# A minibinder against a Bifidobacterium ASCH domain-containing protein

The surface covered by the binder combined an exposed hydrophobic patch with a rim rich in acidic side chains. It belonged to an ASCH domain-containing protein from an unclassified Bifidobacterium. All structures and binding outcomes described here were computed, and none was measured.

Target sequence: MTNSHSESDDIASRQDDIVDLASLERDEYGFPGPMRDSLVEAILEGRKTRTTSLLVEYQHDREPLPQVGKLAVVVDSEDKPVCVTRLMEVTVCKISDITDEHARGEGEGYGDVAGWRKAHEQFWESDEFREEIGDPNFKINDDTEVVCERFSVVKRL

Starting design: MDEFDPNMNPPELMLYLFRLYLAARSSRGEAEIYAFMDRVQDENPDRVPFFSFSRLFRRIRRRR

Computed backbone of the complex, before any changes:
């Protein structure tokens, strides 16, 4: 029985760059069809590197925030993996602190925060979203906490 | 389920599609609802919302 630990460690270290896709969470952007196709294209072309959720969504689901370094697989409208992303930054901040850079990085065509915020508030203050988070009176205000994520494509599939 | 209104602006279409998606998360009729959502988007390309739901979709699937 040999204890050539350095060779085994080297092989294992290199395999850290080869991700087991079946172990990764699957990220679905938008609804299947033209919307998802456009969002996936933006991710693959590097136009979309950021996404935003509300902190209350994590609190409602009793889930921890994602950790920097987390890998996920992005799927297309046919539920097929197209790339692996790595979470590069996670920031919890007030929605009033969101920058134009973050809004543009959503890759959704917003040139500034104002356009970004108007569209997102309309969705987040809908009766449908309020029901999903269990708060029929939910409102966005300047102190509302958001989870801002920045990610990069680390492997194309 | 409300009828499709061809005069919906992009935010209204987003909410309409979201309501369809929530209905589809029931096991009955899911595939037909998704196909209808895809057709609505294909027939209204200038009004398709460009908005990410990555976190929300994971939560919706787990509830069913």
């Amino acid at each position: 029985m040999t204890n050539s630990h350095s060779e085994s460690d080297d092989i294992a270290s290199r395999q850290d760059d080869i991700v087991d896709l079946a172990s990764l969470e699957r990220d679905e952007y938008g609804f299947p069809g033209p919307m998802r196709d456009s969002l996936v294209e933006a991710i693959l072309e590097g136009r979309k590197t950021r996404t935003t959720s509300l902190l209350v969504e994590y609190q409602h689901d009793r889930e921890p925030l994602p950790q920097v370094g987390k890998l996920a697989v992005v799927v297309d409208s046919e539920d097929k993996p197209v790339c692996v992303t790595r979470l590069m930054e996670v920031t919890v901040c007030k929605i009033s602190d969101i920058t134009d850079e973050h809004a543009r990085g959503e890759g959704e065509g917003y040139g500034d925060v104002a356009g970004w915020r108007k569209a997102h508030e309309q969705f987040w203050e809908s009766d449908e979203f309020r029901e999903e988070i269990g708060d029929p009176n939910f409102k966005i205000n300047d102190d509302t906490e958001v989870v801002c994520e920045r990610f990069s494509v680390v492997k194309r599939l | 389920m409300d009828e499709f209104d061809p005069n919906m602006n992009p935010p209204e279409l987003m909410l309409y599609l979201f309501r369809l998606y929530l209905a589809a998360r029931s096991s009955r009729g899911e595939a037909e609802i998704y196909a209808f959502m895809d057709r609505v988007q294909d027939e209204n390309p200038d009004r398709v919302p460009f908005f990410s739901f990555s976190r929300l979709f994971r939560r919706i699937r787990r509830r069913r």

The 64-residue binder started with its first two helices against the target's Phe31, Pro34 and Phe123. A loop ran past the target's Met35 and Glu108 into an arginine-rich third helix, which faced the acidic rim. A script chose the edits, applying each set to the best design so far.

## Candidate 1: L15Q, R58K, R61K

Once L15Q, R58K and R61K were in the sequence, predicted affinity was lower than for the starting design. In the first helix, Leu15 had rested on the target's Ser126. In the third, Arg58 had formed salt bridges with the target's Glu25 and Asp27, and Arg61 with its Glu28. Lysine keeps the charge but has less reach and fewer hydrogen-bond donors, while glutamine makes a hydrophobic position polar. The variant could not be placed reliably on the target, and no single edit could be blamed.

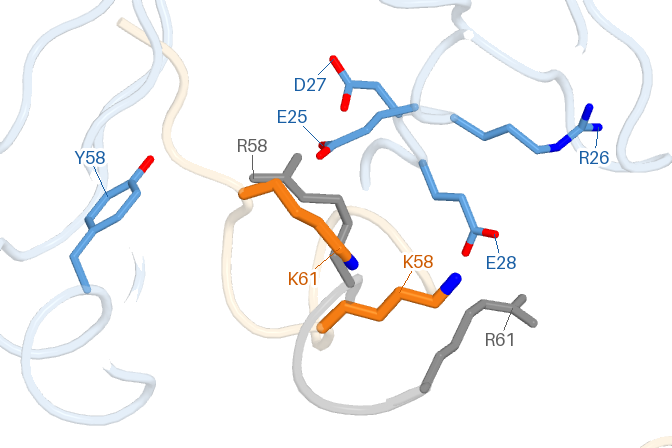
R58K and R61K overlaid on the earlier pose, with old side chains gray, new ones orange and target residues, including Glu25, Asp27 and Glu28, blue. Here and below, any dashes link polar atoms that lie close in one sampled model; the text counts only contacts that most of the models share.

## Candidate 2: S54K

The interaction made by the S54K variant was predicted to gain a great deal of strength over the best design so far. At the start of the third helix, Ser54 had hydrogen-bonded to the target's Asp27 and touched its Tyr29. Lysine stayed against Tyr29 and formed salt bridges with both Asp27 and the target's Glu149, so a long, positive side chain appeared to suit this acidic spot.

Nearby, the binder's Ser52 gained a backbone hydrogen bond with the target's Gly30, and its Phe51 reached the target's Trp124, although a few contacts elsewhere lapsed. S54K was carried forward.

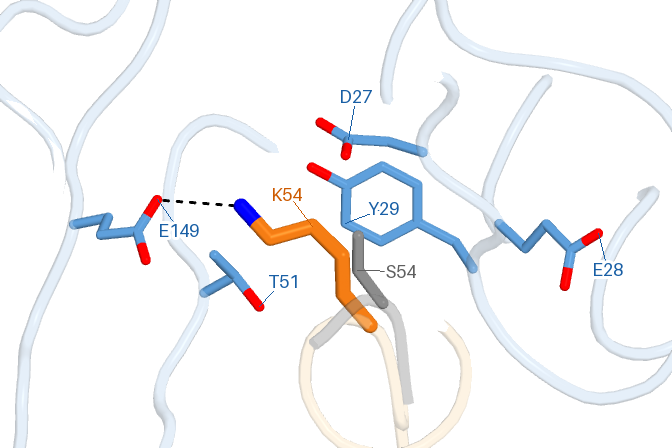
S54K beside the target's Asp27, Tyr29 and Glu149.

## Candidate 3: L17F

In the L17F variant, predicted recognition of the target was far poorer than in the best design so far. Leu17, in the first helix, had lain against the target's Phe31. Phenylalanine kept that contact and added the target's Met35, but the binder's Tyr21 lost its hold on the target's Glu28 and Pro32, and the binder's Arg25 lost its salt bridge to Glu28. The larger ring may have shifted the helix, though the contacts did not fully explain so large a drop.

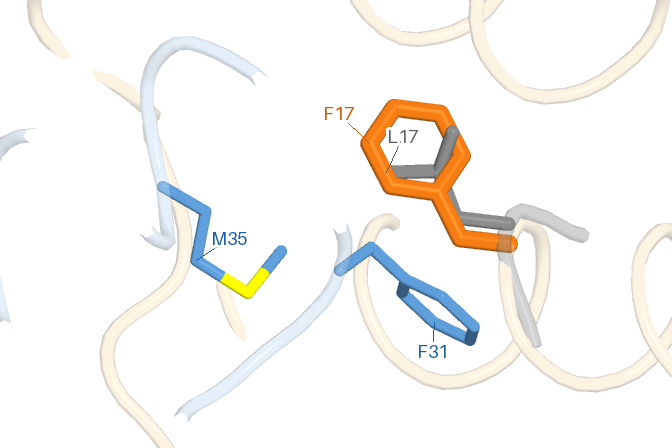
L17F with the target's Phe31 and Met35.

## Candidate 4: R19S, R55V, R58I

Together, R19S, R55V and R58I greatly weakened predicted binding. Arg19 had linked the first helix to the target's Glu128. On the third helix, Arg55 had paired with the target's Asp61 and Glu63, and Arg58 with its Glu25 and Glu63. No dependable pose emerged, plausibly because short, neutral replacements could not engage these carboxylates.

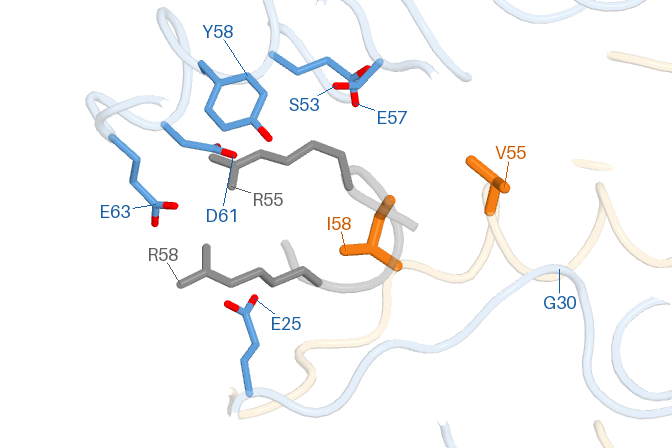
R55V and R58I overlaid on the earlier pose, near the target's Glu25, Asp61 and Glu63.

## Candidate 5: L15D, Y34L, Q41Y

With L15D, Y34L and Q41Y in place, computed affinity was much lower. Leu15 had been nestled against the target's Phe123, Ser126 and Glu128, an unpromising setting for a negative aspartate. In the second helix, Tyr34 had covered the target's Pro32, and Gln41 had hydrogen-bonded to the backbone of its Met35. The new arrangement was unresolved, so any of the edits could have contributed.

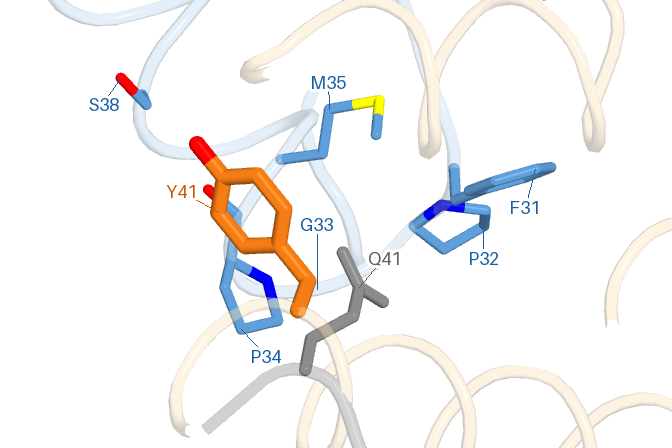
Q41Y overlaid on the earlier pose, near the target's Pro34 and Met35.

## Candidate 6: F50L, F51M, S52A

The variant carrying F50L, F51M and S52A was predicted to interact more strongly than the best design so far. All of these lay in the binder's loop. Leu50 kept phenylalanine's contacts with the target's Met35, Ser38 and Glu108, but lost Leu39 and a backbone hydrogen bond to Tyr110. Met51 sat on the target's Ala119 and His120, where the ring had touched His120, Phe123 and Trp124. Ala52 gave up serine's hydrogen bond to the target's Thr51 while retaining backbone bonds to its Gly30 and Glu108.

Slimmer side chains may have let the loop settle better, though none was tested alone. The links from the binder's Tyr21 and Arg25 to the target's Glu28 disappeared here too, suggesting they were dispensable. All three edits were kept.

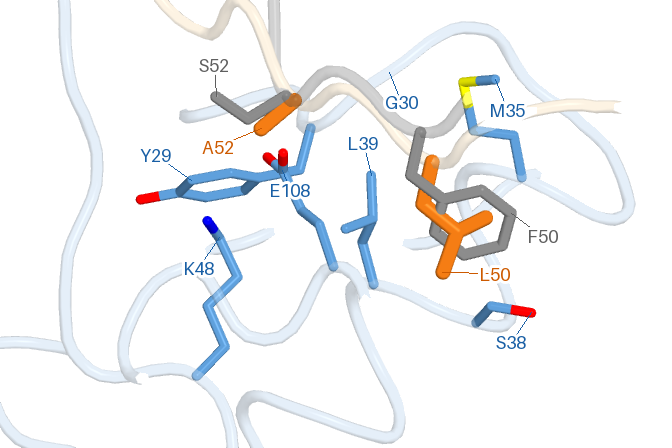
F50L and S52A among the target's Gly30, Met35, Ser38 and Glu108.

## Candidate 7: L15A

In the L15A variant, modelled recognition was far poorer than in the best design so far. Leu15 had reached from the first helix to the target's Phe123, Ser126 and Glu128, and with alanine there the binder found no reliable placement. Because alanine favors helices, lost packing was a likelier cause than a disrupted helix.

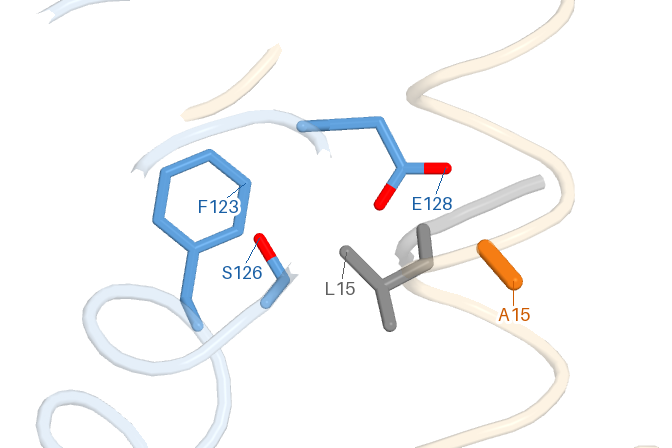
L15A overlaid on the earlier pose, facing the target's Phe123, Ser126 and Glu128.

## Candidate 8: M51F, K54Y, R55Q

The combination of M51F, K54Y and R55Q sharply weakened predicted binding. It returned a ring to the loop position beside the target's His120 and neutralized the start of the third helix. Lys54 had paired with the target's Asp27 and Glu149, and Arg55 with its Asp61 and Glu63. The pose became uncertain, with the missing charges a reasonable suspect.

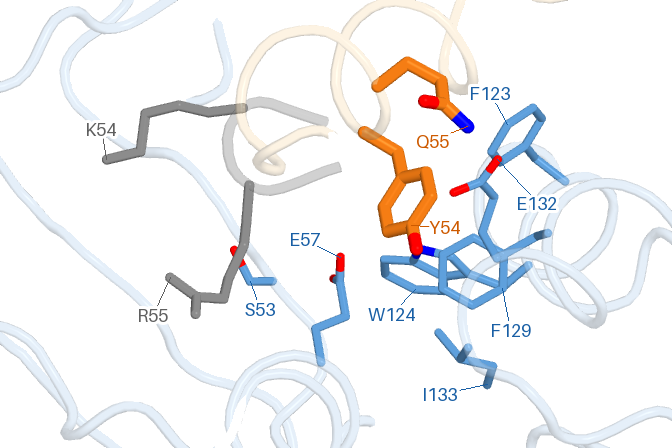
K54Y and R55Q overlaid on the earlier pose, with the target's Ser53, Glu57, Phe123 and Trp124.

## Candidate 9: R19K, K54E, R61F

Once R19K, K54E and R61F were introduced, expected affinity was much lower. Lys19 still touched the target's Glu128 but no longer formed a salt bridge. Phe61 lay on the target's Glu28 and Gly30, without arginine's ionic links to Glu28 and Asp79. Glu54 put a negative charge close to the target's Asp27 and Glu149, turning attraction into repulsion. That reversal seemed the likeliest cause given the S54K result, although it was not isolated.

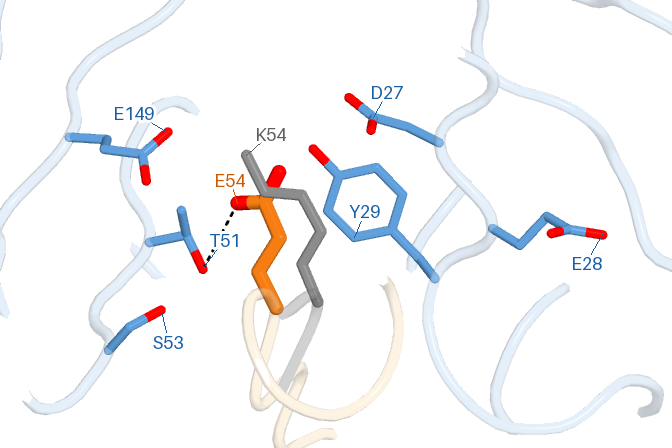
K54E beside the target's Asp27, Tyr29 and Glu149.

## Candidate 10: L15F, A52G, R58Y

The interaction of the L15F, A52G and R58Y variant lost much of its predicted strength, and no trustworthy complex was obtained. Phenylalanine added bulk where Leu15 had met the target's Phe123, and tyrosine removed the charge that Arg58 had offered to the target's Glu25 and Glu63. Glycine could in principle keep the backbone bonds of Ala52, but it may have loosened the loop.

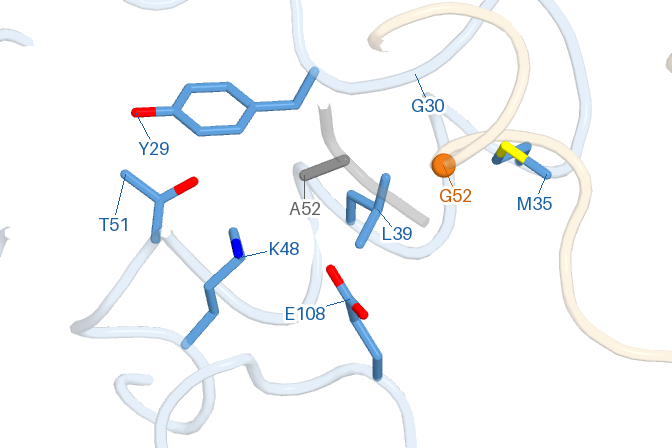
A52G overlaid on the earlier pose, near the target's Tyr29, Gly30 and Glu108.

## Candidate 11: P11T, A23E, Y34F

With P11T, A23E and Y34F, recognition of the target was predicted to be far poorer. Pro11, early in the first helix, had touched the target's Gln122, while Ala23 had made no lasting contact. Tyr34 had rested on the target's Pro32. Losing proline's rigidity or adding negative charge could have mattered, but without a settled pose the cause remained open.

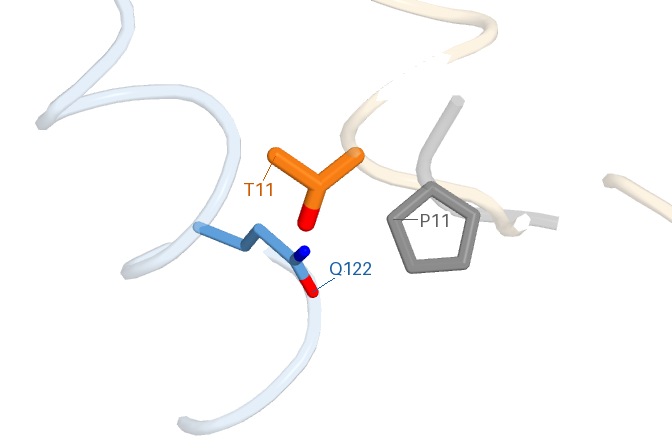
P11T overlaid on the earlier pose, next to the target's Gln122.

## Candidate 12: L15N, R55H, R61N

L15N, R55H and R61N together severely weakened modelled binding, leaving the binder's position undefined. Asparagine offered little hydrophobic surface where Leu15 had met the target's Phe123. Histidine, shorter and mostly neutral, was probably a poor substitute for Arg55 at the target's Asp61 and Glu63. The role of Arg61 was more ambiguous, since it had attracted the target's Glu28 and Asp79 but sat close to its positive Arg26.

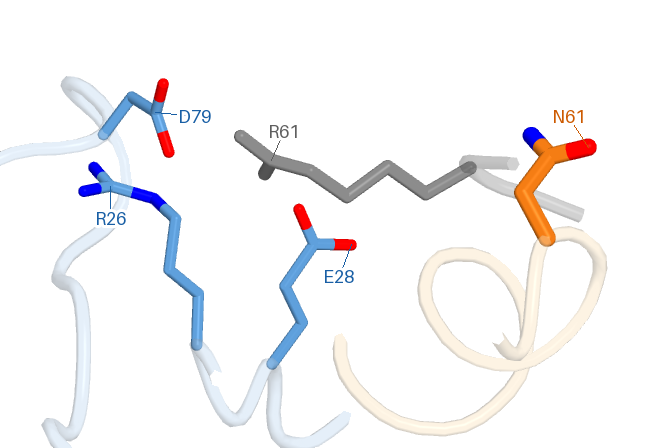
R61N overlaid on the earlier pose, near the target's Arg26, Glu28 and Asp79.

## Candidate 13: P11D, L15A, D38A

Once P11D, L15A and D38A were present, predicted affinity was far lower. The original residues had touched the target's Gln122, Phe123 and Pro34, respectively, and the variant had no convincing pose. L15A had already produced such a result alone, so little could be inferred about the other edits.

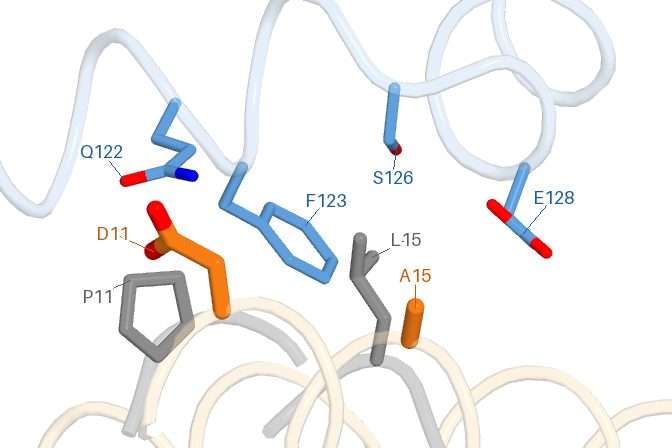
P11D and L15A overlaid on the earlier pose, facing the target's Gln122, Phe123, Ser126 and Glu128.

## Candidate 14: R55N, F57Y, R58Y

The R55N, F57Y and R58Y variant was computed to interact much more weakly than the best design so far. These third-helix edits removed the charges facing the target's Glu25, Asp61 and Glu63. They also added a hydroxyl to the ring that had lain on the target's Gly30 and Phe31. Either change might have accounted for the lack of a well-defined complex.

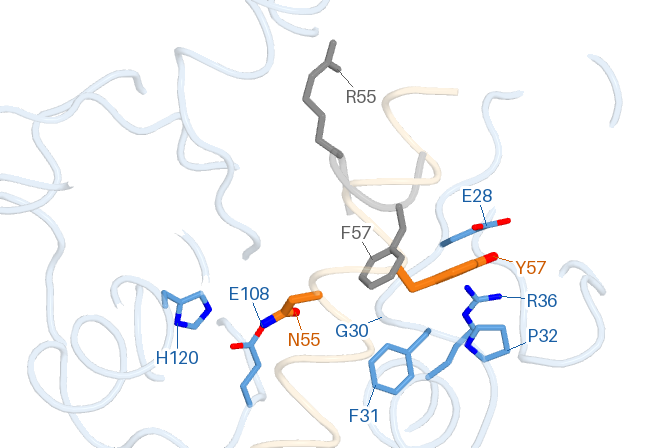
R55N and F57Y overlaid on the earlier pose, with the target's Glu28, Gly30 and Phe31.

## Candidate 15: L56R

In the L56R variant, predicted recognition was far poorer, with no reliable docking position. Leu56, in the third helix, had pressed against the target's Phe123, Phe129 and Glu132. Despite the nearby glutamate, this spot was largely aromatic, and burying a long, charged side chain there was probably costly.

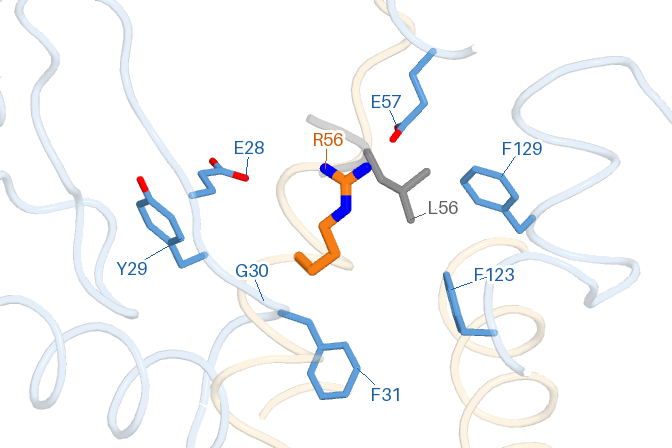
L56R overlaid on the earlier pose, with the target's Glu57, Phe123 and Phe129.

## Candidate 16: F18V, L50M, R62I

F18V, L50M and R62I greatly weakened expected binding. Valine shrank the first-helix side chain that had covered the target's Phe123 and Glu128. Methionine was a milder change in the loop beside the target's Met35, while isoleucine removed the charge pairing Arg62 with the target's Glu25 and Glu63. The variant could not be positioned with confidence, and these effects could not be separated.

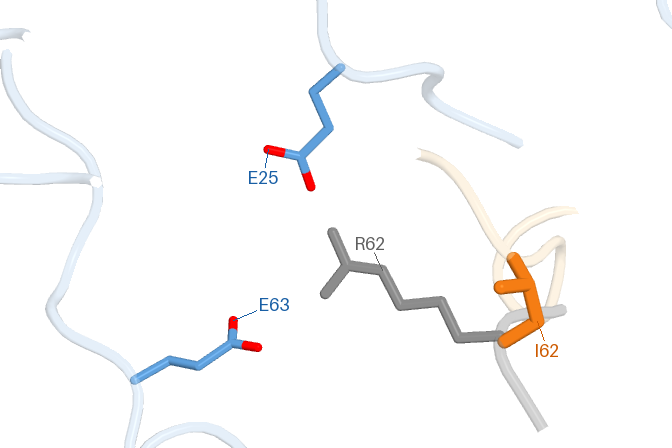
R62I overlaid on the earlier pose, near the target's Glu25 and Glu63.

## Candidate 17: Y34F

With Y34F alone, predicted affinity was much lower and the pose was unresolved. In the second helix, Tyr34 had packed against the target's Pro32, with no hydrogen bond to the target apparent. Phenylalanine lacks only the hydroxyl, so the contacts did not explain this result.

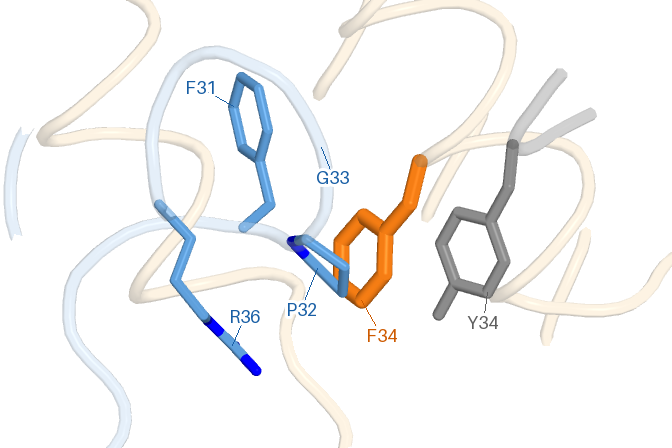
Y34F overlaid on the earlier pose, near the target's Phe31, Pro32 and Arg36.

## Candidate 18: Y34F, F53N, R61E

The interaction made by the Y34F, F53N and R61E variant was predicted to gain strength over the best design so far. Phe34 kept the contact with the target's Pro32. In the loop, Phe53 had packed against the target's His120, Phe123 and Trp124, whereas Asn53 stayed on Phe123 and hydrogen-bonded to Trp124. Glu61 still touched the target's Glu28, giving up salt bridges to Glu28 and Asp79 but also ending the like-charge encounter with its Arg26.

The binder's Leu50, Met51 and Lys54 also picked up the target's Leu39, Phe123 and Thr51, respectively. Since Y34F had fared badly alone, its effect apparently depended on F53N, R61E or both. All three were carried forward.

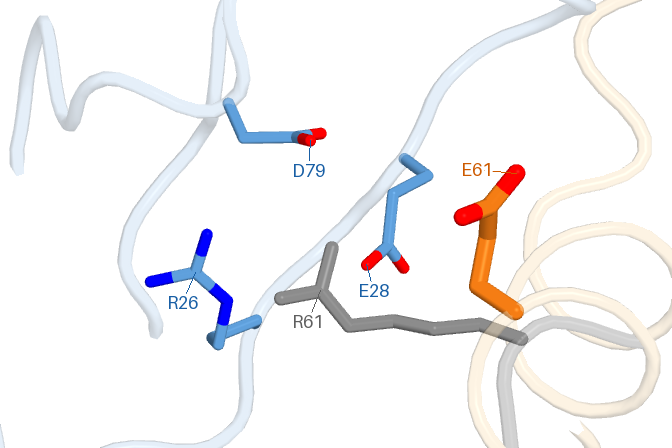
R61E with the target's Arg26, Glu28 and Asp79.

## Candidate 19: L50N

In the L50N variant, computed recognition was far poorer than in the best design so far. From the loop, Leu50 had contacted the target's Met35, Ser38, Leu39 and Glu108. Asparagine hydrogen-bonded to Ser38 and stayed against Glu108 but lost Met35 and Leu39. The new polar bond apparently could not replace the hydrophobic packing.

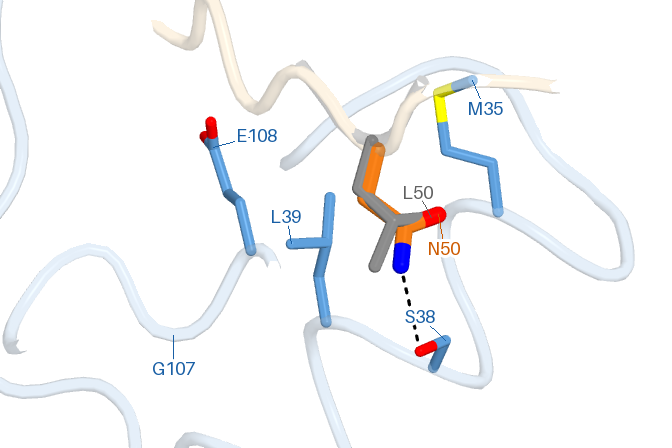
L50N among the target's Met35, Ser38, Leu39 and Glu108.

## The resulting design

Candidate 18 was the best overall, carrying Y34F, F50L, F51M, S52A, F53N, S54K and R61E. It was predicted to bind far better than the starting design, with a confidently modelled interface.

Final sequence: MDEFDPNMNPPELMLYLFRLYLAARSSRGEAEIFAFMDRVQDENPDRVPLMANKRLFRRIERRR

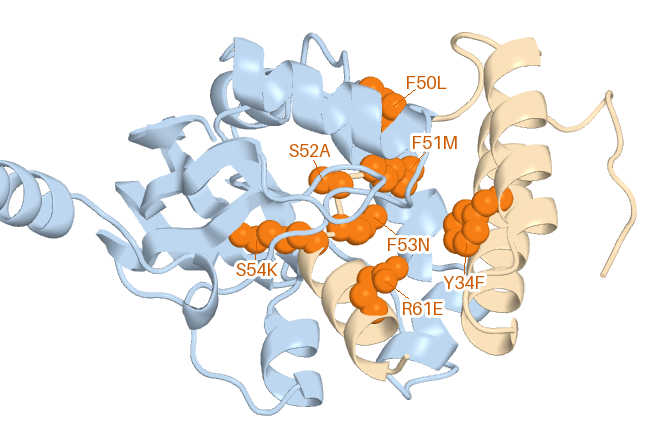
The whole final complex, with the target pale blue, the binder pale orange and side chains that differ from the start as orange spheres.

## What this target wants from a binder

The predictions favored hydrophobic cover for the target's Phe31, Met35, Leu39 and Phe123. Single edits made the clearest case for leucine at binder positions 15, 17, 50 and 56, where a smaller, a bulkier, a polar and a charged replacement, respectively, each fared much worse. The binder's Met14, Phe18 and Phe57 completed this cover, though they were not tested individually.

At the acidic rim, the predictions most clearly favored lysine at binder position 54, facing the target's Asp27 and Glu149. The binder's Arg19, Arg55 and Arg58 also appeared worth keeping, on the weaker evidence of combined edits. Positive charge was not needed everywhere, since position 61, near the target's Arg26, accepted glutamate.

In the binder's loop, the favored arrangement had slimmer side chains at positions 50 to 53, backbone hydrogen bonds from Ala52 to the target's Gly30 and Glu108, and Asn53 bonded to the target's Trp124. The changes to avoid, by these predictions, were trading leucine packing for polar contacts, stripping charge from the start of the third helix, and making Y34F without its accompanying edits.